Client: The target is PH0883, an iron-sulfur cluster assembly SufBD family protein from Pyrococcus horikoshii: MLLNGEDGSMTIKINHVKEYEALVEIYKKEGLDTSLFGNRIAAIIISGDKIIGLNSVPGVKIRGEEVENGVKADIEIADNVKLPFPIHLCTGYLRSEGYQKVIFNIKIGKNSIVKFTSHCIFPYAKDFSHEALTSIKVGENSWVSYEDEHIHGEGVRMISKTEIELNKNARYTGKFSLTKHRAKELKLEMIANLGERSVLELESKVKAVKDDSVEVREVAYLKGAYSRANLKSTVIAFDEARANVVNEAYGFGDYAKGHVECHEIVKGNADVQTVPLLRVKNDKAELTHEASIGRINEAQLMQLMAKGLTDEEATELIIRGLLGEY

The starting binder is this nanobody: EVQLVESGGGLVQPGGSLTLSCAASGFTFSSYALAWYRQAPGKKRELVAGITSGGSTVYMDSVKGRFTISRDNAKNSVYLQMNSLRAEDTAVYYCAAILWYSGTYRYWGQGTLVTVSS

A model of the two together, with the target as the first chain:
Amino acid sequence: MLLNGEDGSMTIKINHVKEYEALVEIYKKEGLDTSLFGNRIAAIIISGDKIIGLNSVPGVKIRGEEVENGVKADIEIADNVKLPFPIHLCTGYLRSEGYQKVIFNIKIGKNSIVKFTSHCIFPYAKDFSHEALTSIKVGENSWVSYEDEHIHGEGVRMISKTEIELNKNARYTGKFSLTKHRAKELKLEMIANLGERSVLELESKVKAVKDDSVEVREVAYLKGAYSRANLKSTVIAFDEARANVVNEAYGFGDYAKGHVECHEIVKGNADVQTVPLLRVKNDKAELTHEASIGRINEAQLMQLMAKGLTDEEATELIIRGLLGEY
Amino acid sequence: EVQLVESGGGLVQPGGSLTLSCAASGFTFSSYALAWYRQAPGKKRELVAGITSGGSTVYMDSVKGRFTISRDNAKNSVYLQMNSLRAEDTAVYYCAAILWYSGTYRYWGQGTLVTVSS
């Protein structure tokens, strides 16, 4: 059953109201922005394989199709659209076990400024596999930001693949965060192709604990002249967790500039591997990288605890210091 | 089962000395950090001195230079030498074993009373 959002109003299927309300309550409990469920917000709200909310606004068309085990959505932003509010992408799964596949095809026209706020909401998952395929094409002179914060239960296996195409003078800023909830099994891949004078900024932050397994791959192809990319990955790994992070930049365009930045914070017996791959294919291209590895030290923890901090407070203060955050 | 048993508390005059001992069992002693905490009546329990699994020591400011923590991994024991005792050192002293894994785990002893009074 397809929901019609063409008239710019939020449409909720009657037999899914309780599931919609459950998602809103989870946002409240987790401190996420509930104004994203407002009637002026272009949105698609997914639970399982059902579209439970769909709204378009002037300049934004969202079409969704319920498919086996998931949802496929096309999101089109017209030329010359400057939105005052984010576009909301909510992907929920409220059962403890199963599989979900979501496909987003996003096309932004020319001269547009838009922000996406994306949340995956799997709070009760104990044995759940999630697959996300996202294609984002950004028209000339457009500026897109995409923020993605997740709520996971203890047993999520997630594979997320995102392809980004930046046309001339396009800008894209992407942020992914999974630090407050269990990663368990996480595979992220983001591949971007940069046109002339385009700008890419990607930031990912992942915390791995217990026996978590994390793989992150971020790739920038700087094809256009004067294209610029900054890829930043932060991994916090405790216990017996394993993480593998590969940040790649390929400099093809004249005066292309790329920077890759990897930060690791390790506690316990975690095994973290970060690999920058920089390939300069043009004499006028410039690619650089920076990496840091910090280990949380028992003596530092005890010194802070002897000054009156709890062990949780001391751990957080050390992490913030290692990341340069105050 | 983890056990931490403190001993060596008692009544001592200001300026006096006392040695606290803690015998541990039920875990791999050398893998844990050890600490002495104290709690005076009506006060929060506070970390007095700690020694890491690798032997590095830390102290709260008010006891630096007066107290010394040490460990003996062969005897599964941790000690607190307390010198130049003052009335404000009066408290129940607790031995703790600390492991920083996915969370911080502390195992506590029953405590031993130290009274510094003339």
């Amino acid at each position: 059953m397809l929901l019609n959002g063409e008239d710019g109003s939020m449409t909720i299927k009657i037999n899914h109201v309780k599931e919609y309300e459950a998602l809103v309550e989870i946002y409240k409990k987790e401190g996420l922005d509930t104004s994203l469920f407002g009637n002026r917000i272009a949105a698609i709200i997914i639970s399982g394989d059902k579209i439970i909310g769909l709204n378009s606004v002037p300049g934004v068309k969202i079409r969704g199709e319920e498919v086996e085990n998931g949802v496929k959505a096309d999101i089109e932003i017209a030329d010359n659209v400057k939105l005052p509010f984010p576009i909301h992408l909510c992907t929920g799964y409220l059962r403890s076990e199963g599989y979900q596949k979501v496909i987003f095809n996003i096309k932004i026209g020319k001269n547009s400024i838009v922000k996406f706020t994306s949340h995956c909401i799997f709070p009760y998952a104990k044995d759940f596999s999630h697959e996300a395929l996202t294609s984002i094409k950004v028209g000339e002179n457009s500026w897109v930001s995409y923020e993605d914060e997740h709520i996971h239960g203890e047993g999520v296996r997630m594979i997320s693949k995102t392809e980004i195409e930046l046309n001339k003078n396009a800008r894209y800023t992407g942020k992914f965060s999974l630090t407050k909830h269990r990663a368990k099994e996480l595979k992220l891949e983001m591949i971007a192709n940069l046109g002339e004078r385009s700008v890419l900024e990607l930031e990912s932050k992942v915390k791995a604990v217990k026996d978590d397994s994390v793989e992150v791959r971020e790739v920038a192809y700087l094809k256009g002249a004067y294209s610029r990319a900054n890829l930043k990955s932060t991994v916090i790994a405790f216990d017996e967790a394993r993480a593998n992070v590969v940040n790649e930049a390929y400099g093809f365009g004249d005066y292309a500039k790329g920077h890759v930045e990897c930060h690791e914070i390790v506690k316990g017996n975690a095994d973290v591997q970060t690999v920058p791959l920089l390939r300069v294919k043009n004499d006028k291209a410039e690619l650089t990288h920076e990496a840091s590895i910090g280990r949380i030290n028992e003596a530092q923890l005890m010194q802070l605890m002897a000054k009156g901090l709890t062990d949780e407070e001391a751990t957080e203060l050390i992490i913030r210091g290692l990341l340069g955050e105050y | 089962e983890v056990q931490l048993v403190e001993s060596g508390g008692g009544l001592v005059q200001p300026g006096g000395s006392l040695t606290l001992s803690c015998a541990a069992s039920g875990f791999t002693f050398s893998s844990y950090a050890l600490a002495w905490y104290r709690q005076a009546p009506g006060k929060k329990r506070e970390l007095v001195a700690g020694i890491t699994s690798g032997g590095s020591t830390v102290y709260m400011d008010s006891v630096k230079g007066r107290f010394t923590i040490s460990r003996d991994n062969a005897k599964n024991s941790v000690y607190l030498q307390m010198n130049s005792l003052r009335a404000e050192d009066t408290a129940v002293y607790y031995c703790a074993a600390i492991l920083w894994y996915s969370g911080t785990y502390r195992y506590w002893g029953q405590g031993t009373l130290v009274t510094v009074s003339s």

Which part of the target are we looking at?

Consultant: A helical stretch from Glu298 to Glu312, together with nearby residues around Asp239, Lys267 and Ile296. Numbering is sequential along each chain, with no antibody scheme, so every residue numbered above 118 is the target's. Structures and outcomes alike are computed, with each effect judged by how a structure prediction model rates the interface and nothing measured in a lab.

Client: Round one makes the substitutions Ala35Gly/Ser56Thr. What happens?

Consultant: Predicted binding is about the same, so the start remains the running best. CDR1 loses a methyl group and CDR2 gains one, but neither design is placed on the target reliably enough to interpret contacts.

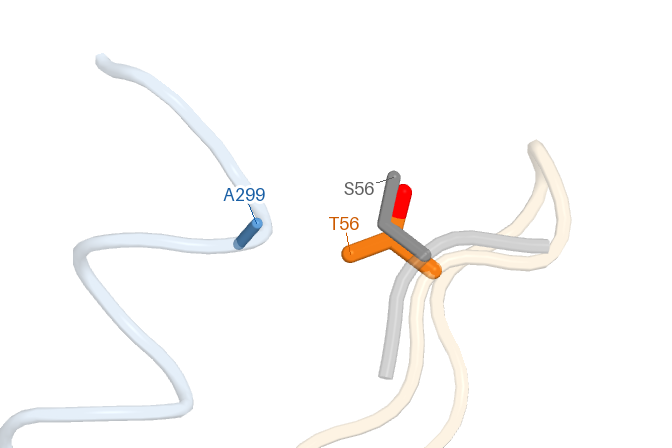
Ser56Thr near target Ala299, with the old side chain in gray, the new one in orange and the target in blue. Throughout, dashed lines are the polar contacts of just the one model drawn; the description keeps to bonds found in a majority of the models.

Client: What about Ser102Arg, in CDR3?

Consultant: It is predicted to bind worse and is dropped. A small polar side chain becomes long and positive, but with no dependable pose, the reason for the loss is unclear.

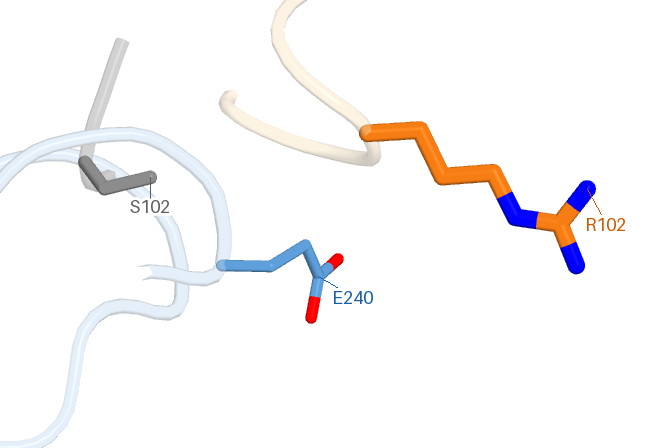
Ser102Arg and target Glu240, with the old binder overlaid on the new pose.

Client: And Ser102Thr/Thr104Lys, in the same loop?

Consultant: By the model, this is probably less likely to bind, so the start stays. The pair adds a branched side chain and a positive charge, and the binder's placement remains uncertain.

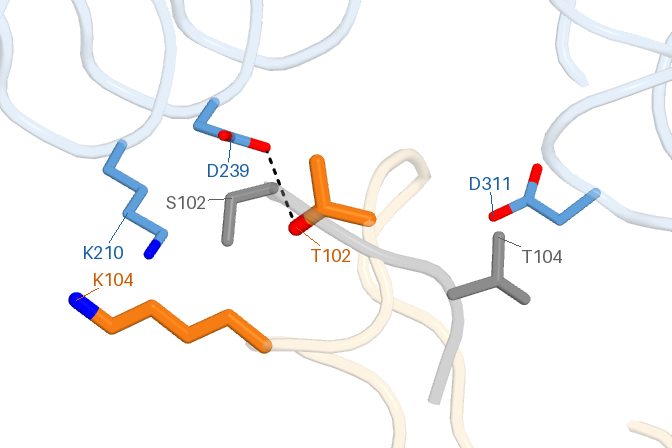
Ser102Thr/Thr104Lys with target Lys210, Asp239 and Asp311.

Client: Round four tries Ile98Leu/Tyr101Pro/Thr104Ser.

Consultant: That design is predicted to bind worse and is set aside. Proline removes an aromatic ring and constrains the CDR3 backbone, while the other two substitutions are milder. No trustworthy contacts tell us which matters.

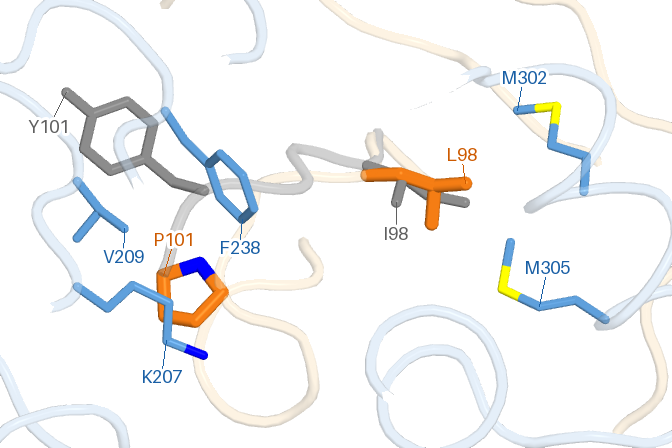
Ile98Leu/Tyr101Pro overlaid on the new pose, with target Phe238, Met302 and Met305.

Client: How does Ile98Lys/Tyr105Trp fare?

Consultant: It is predicted to bind slightly better and becomes the running best. There is now an interpretable pose: in CDR3, Lys98 forms a salt bridge with target Asp311, and Trp105 rests against target Met305. An amine complements the acid, and a broad indole suits methionine's flexible, nonpolar side chain. Either or both could explain the gain.

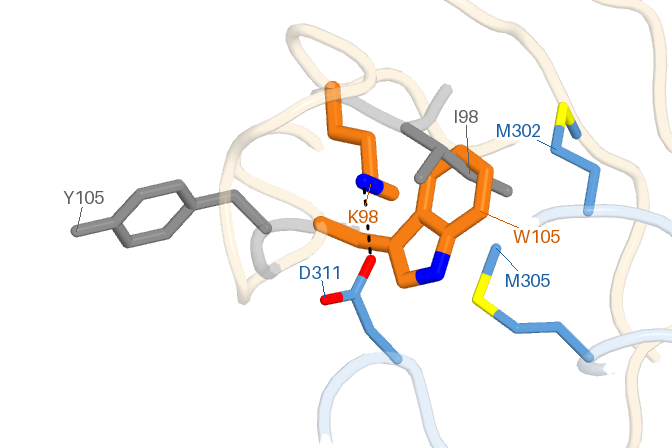
Ile98Lys/Tyr105Trp with target Met302, Met305 and Asp311.

Client: From there, what does Gly50Phe/Lys98Asn/Trp100Asp do?

Consultant: The model makes it less likely to bind, and it is discarded. The pose becomes uncertain again. Asn98 lacks the charge that paired with Asp311, and Asp100 removes a ring that lay against target Lys267, Ile296, Glu298 and Leu301, putting an acid where Glu298 might repel it. In CDR2, Phe50 adds bulk where glycine grazed Met302. Any of these could hurt.

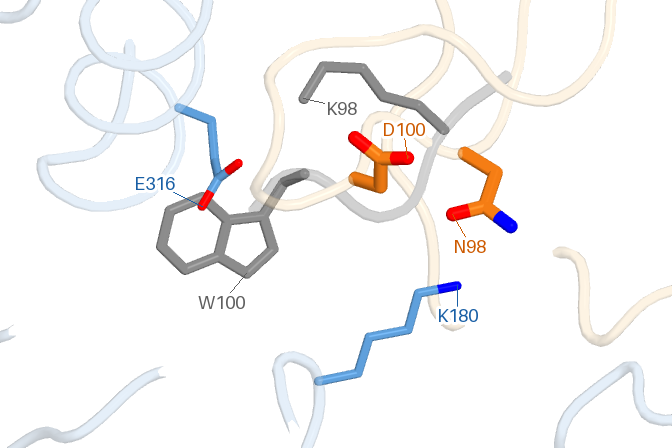
Lys98Asn/Trp100Asp overlaid on the new pose, with target Lys180 and Glu316.

Client: Round seven is Ala35Gly/Ser102Arg/Thr104Ser/Arg106Asp.

Consultant: This is predicted to bind better, and all four carry forward. The contacts explain little. Binder positions 35, 104 and 106 have no consistent target partner before or after, and Arg102 only brushes Asp239, in addition to the Lys267 and Asp311 that serine skimmed. Ser102Arg alone was unfavorable in the starting design, so either its effect depends on context or its companions outweigh it.

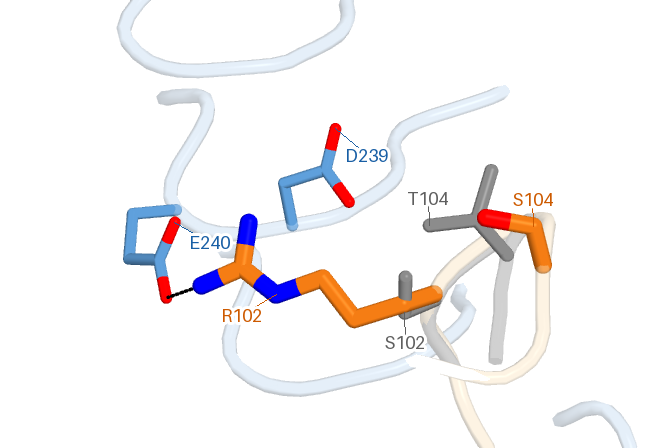
Ser102Arg/Thr104Ser with target Asp239 and Glu240.

Client: What comes of Gly50Phe/Ile51Val/Ser53Met/Arg102Ala?

Consultant: It is predicted to bind far worse and is not kept. The model no longer settles on a placement. Ser53 in CDR2 had hydrogen bonds to target Glu298, and methionine has no hydroxyl to offer that acid. Binder positions 50, 51 and 102 made only glancing contacts. Both designs with Phe50 lose their pose, which suggests crowding near Met302, though that substitution is not isolated.

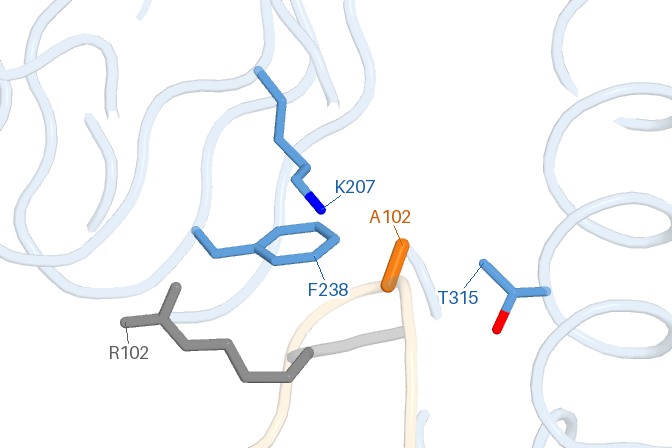
Arg102Ala overlaid on the new pose, with target Lys207, Phe238 and Thr315.

Client: And Ser56Thr/Trp100Phe?

Consultant: Binding is less likely, by the model, so the running best stands. Thr56 sits more snugly against target Ala299 than serine did, but Phe100 keeps only Glu298, giving up Lys267, Ile296 and Leu301. Binder Val58 also loses its packing against Ala306. The smaller ring probably cannot span the surface that tryptophan covers.

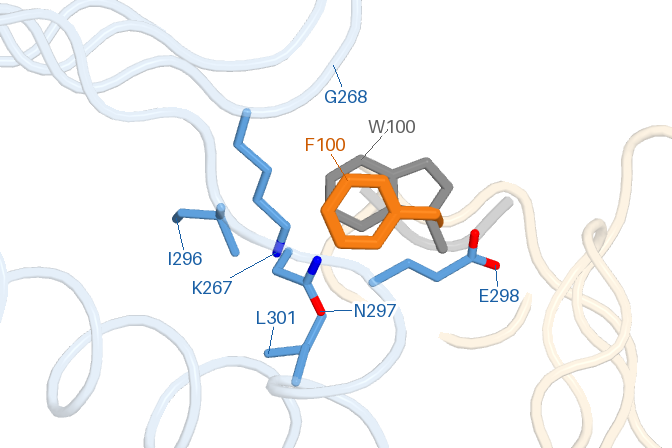
Trp100Phe with target Lys267, Ile296, Glu298 and Leu301.

Client: Round ten brings Ser56Thr/Lys64Glu/Gly103Pro/Ser104Gly.

Consultant: The combination is predicted to bind better and becomes the running best. Thr56 again meets Ala299. In CDR3, Pro103 lies against target Glu312, whereas glycine only skimmed Asp311, and Gly104 gains a backbone hydrogen bond to Asp311. A rigid proline beside a flexible glycine may shape the loop to fit this helix. Framework position 64 has no lasting contact either way. The gain comes despite Trp100 losing its packing with Leu301, and Tyr101 with Asp239.

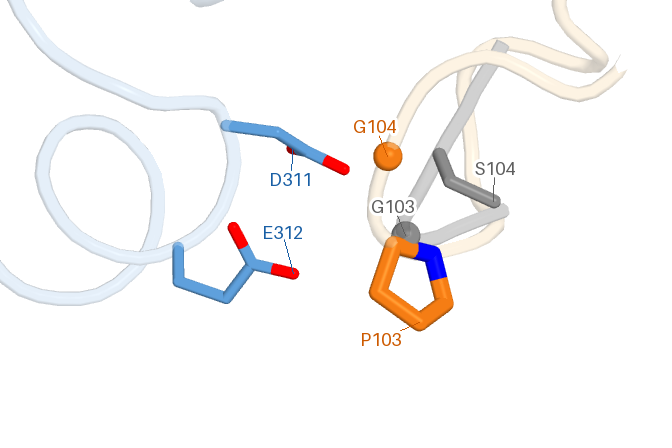
Gly103Pro/Ser104Gly with target Asp311 and Glu312.

Client: What does Glu64Lys/Tyr101Phe give?

Consultant: A design predicted to bind worse, which is dropped. Phe101 still lies against target Lys267 and Gly268, but the backbone hydrogen bond to Lys267 seen with tyrosine is gone. Lys64 finds no stable partner, so the CDR3 substitution is the likelier cause, although the charge reversal could contribute.

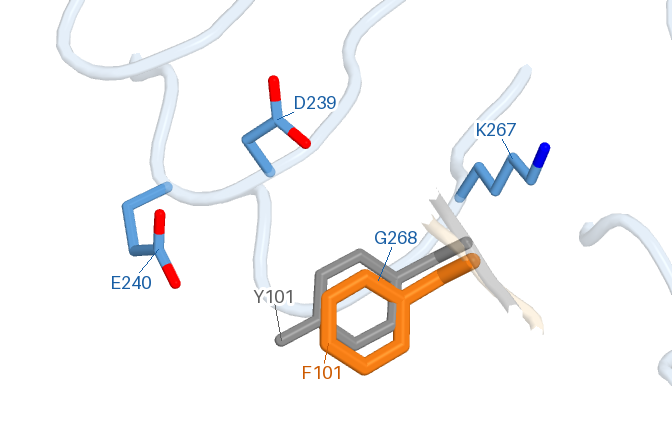
Tyr101Phe with target Asp239, Glu240, Lys267 and Gly268.

Client: How about Ala33Ser/Glu64Lys?

Consultant: It is about as likely to bind, by the model, and the running best is unchanged. Ser33 in CDR1 keeps alanine's contact with target Met302 and adds a hydrogen bond to Glu298. Lys64 grazes Gln303, and binder Tyr59 gains a backbone hydrogen bond to that same residue. Extra contacts do not always improve a prediction.

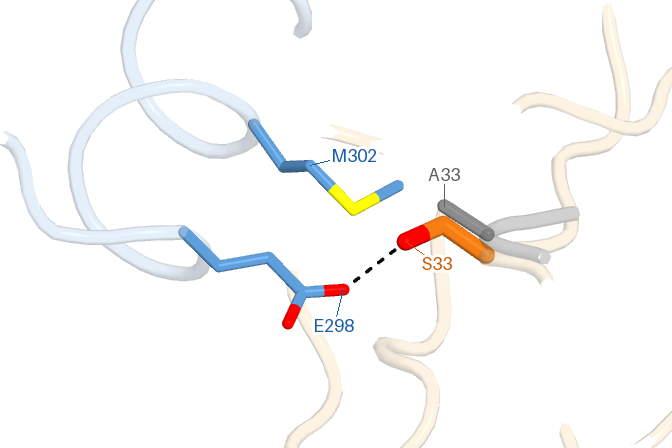
Ala33Ser with target Glu298 and Met302.

Client: Round thirteen tries Ala33Trp/Thr52Tyr/Trp100Arg/Pro103Ser.

Consultant: This one is predicted to bind far worse and is discarded. No reliable pose remains. Large rings replace compact binder residues that fitted against Met302, Glu298 and Ala299, and may crowd the helix. Arg100 gives up the indole, and Ser103 removes the proline that met Glu312. Their separate effects cannot be untangled.

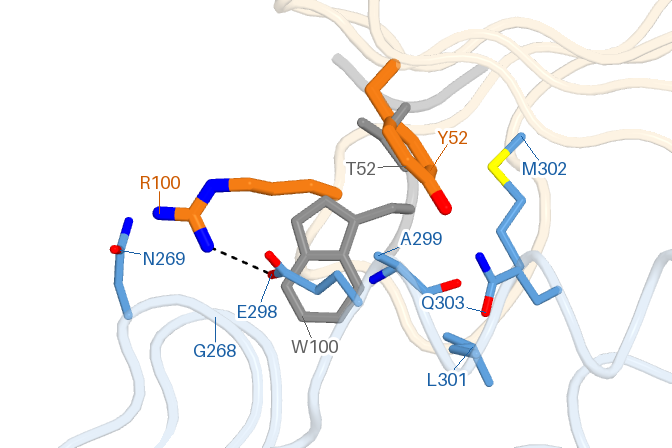
Thr52Tyr/Trp100Arg with target Gly268, Glu298, Ala299, Leu301 and Met302.

Client: What happens with Ala33Ser/Ser53Arg?

Consultant: Predicted binding hardly changes, so the pair is not adopted. Ser33 hydrogen bonds to target Glu298 but loses the packing against Met302. Arg53 keeps the backbone hydrogen bond to Glu298 and trades serine's other hydrogen bond for packing and a salt bridge. Binder Tyr101 also gains contact with Asp239 and a hydrogen bond to Glu240. The chemistry looks complementary, yet brings no clear benefit.

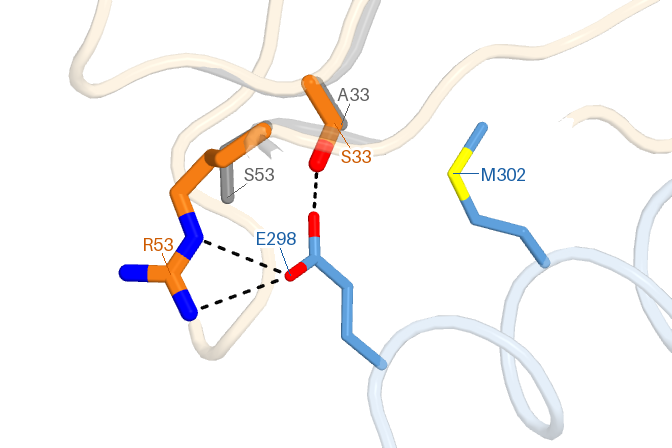
Ala33Ser/Ser53Arg with target Glu298 and Met302.

Client: And Ser31Lys/Ala33Ser/Ser53Arg/Gly104Asn?

Consultant: By the model it is more likely to bind, and it becomes the running best. Ser33 and Arg53 engage Glu298 as in the previous round, but Ser33 now retains Met302. Tyr101 again reaches Asp239 and Glu240, and Trp100 adds target Gly268. Neither Lys31 nor Asn104 holds a steady contact, and Gly104's bond to Asp311 is lost. Still, those two substitutions are all that separates this design from the previous round's, so one or both may help indirectly, perhaps through loop shape or charge.

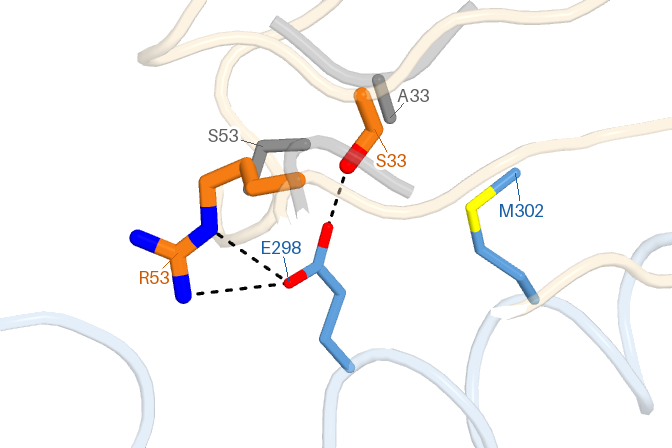
Ala33Ser/Ser53Arg beside target Glu298 and Met302.

Client: What does Ser33Thr do?

Consultant: The design is predicted to bind about equally well, so serine stays. Threonine makes the same hydrogen bond to target Glu298 and also rests on Met302. Its extra methyl group seems tolerated without adding anything.

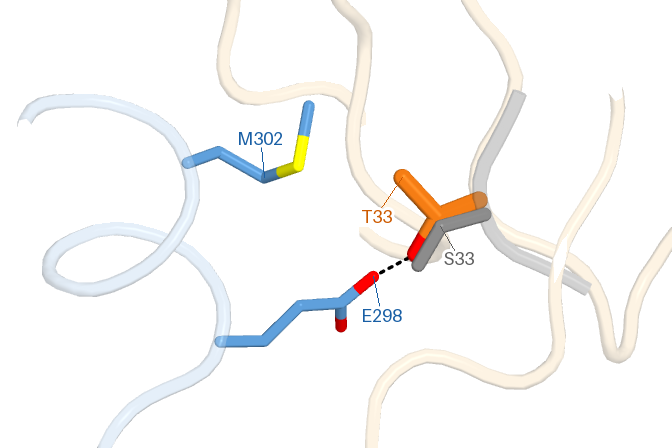
Ser33Thr with target Glu298 and Met302.

Client: Which design is best overall?

Consultant: The one from round fifteen, which builds on rounds five, seven and ten. It is predicted to bind far better than the start, with moderate confidence in the modelled interface. Its sequence is: EVQLVESGGGLVQPGGSLTLSCAASGFTFSKYSLGWYRQAPGKKRELVAGITRGGTTVYMDSVEGRFTISRDNAKNSVYLQMNSLRAEDTAVYYCAAKLWYRPNWDYWGQGTLVTVSS

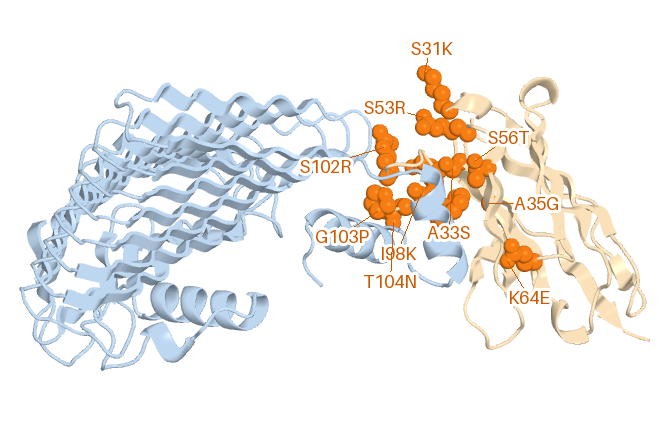
The whole final complex, with the target in pale blue, the binder in pale orange and side chains that differ from the start as orange spheres.

Client: So what does this target want from a binder?

Consultant: The predictions favor nonpolar cover along the target helix, with matching charges around it. Binder Trp105 covers Met302 and Met305, while Leu47 and Val58 extend that cover to Ala306. Thr52 and Thr56 meet Ala299, and Pro103 meets Glu312. Lys98 pairs with target Asp311, and framework Asp61 with Lys307. Target Glu298 accepts Arg53 and a small hydroxyl side chain at 33, though that pair alone brings no predicted gain. In CDR3, the models prefer tryptophan at 100, spanning Lys267 to Leu301, and tyrosine at 101, reaching Asp239 and Glu240.

They disfavor replacing either of those rings, even with phenylalanine, removing the positive charge at 98, or putting bulky aromatics at binder positions 33, 50 and 52. Most of these lessons come from combined substitutions, so they are firmer as a pattern than for any single residue.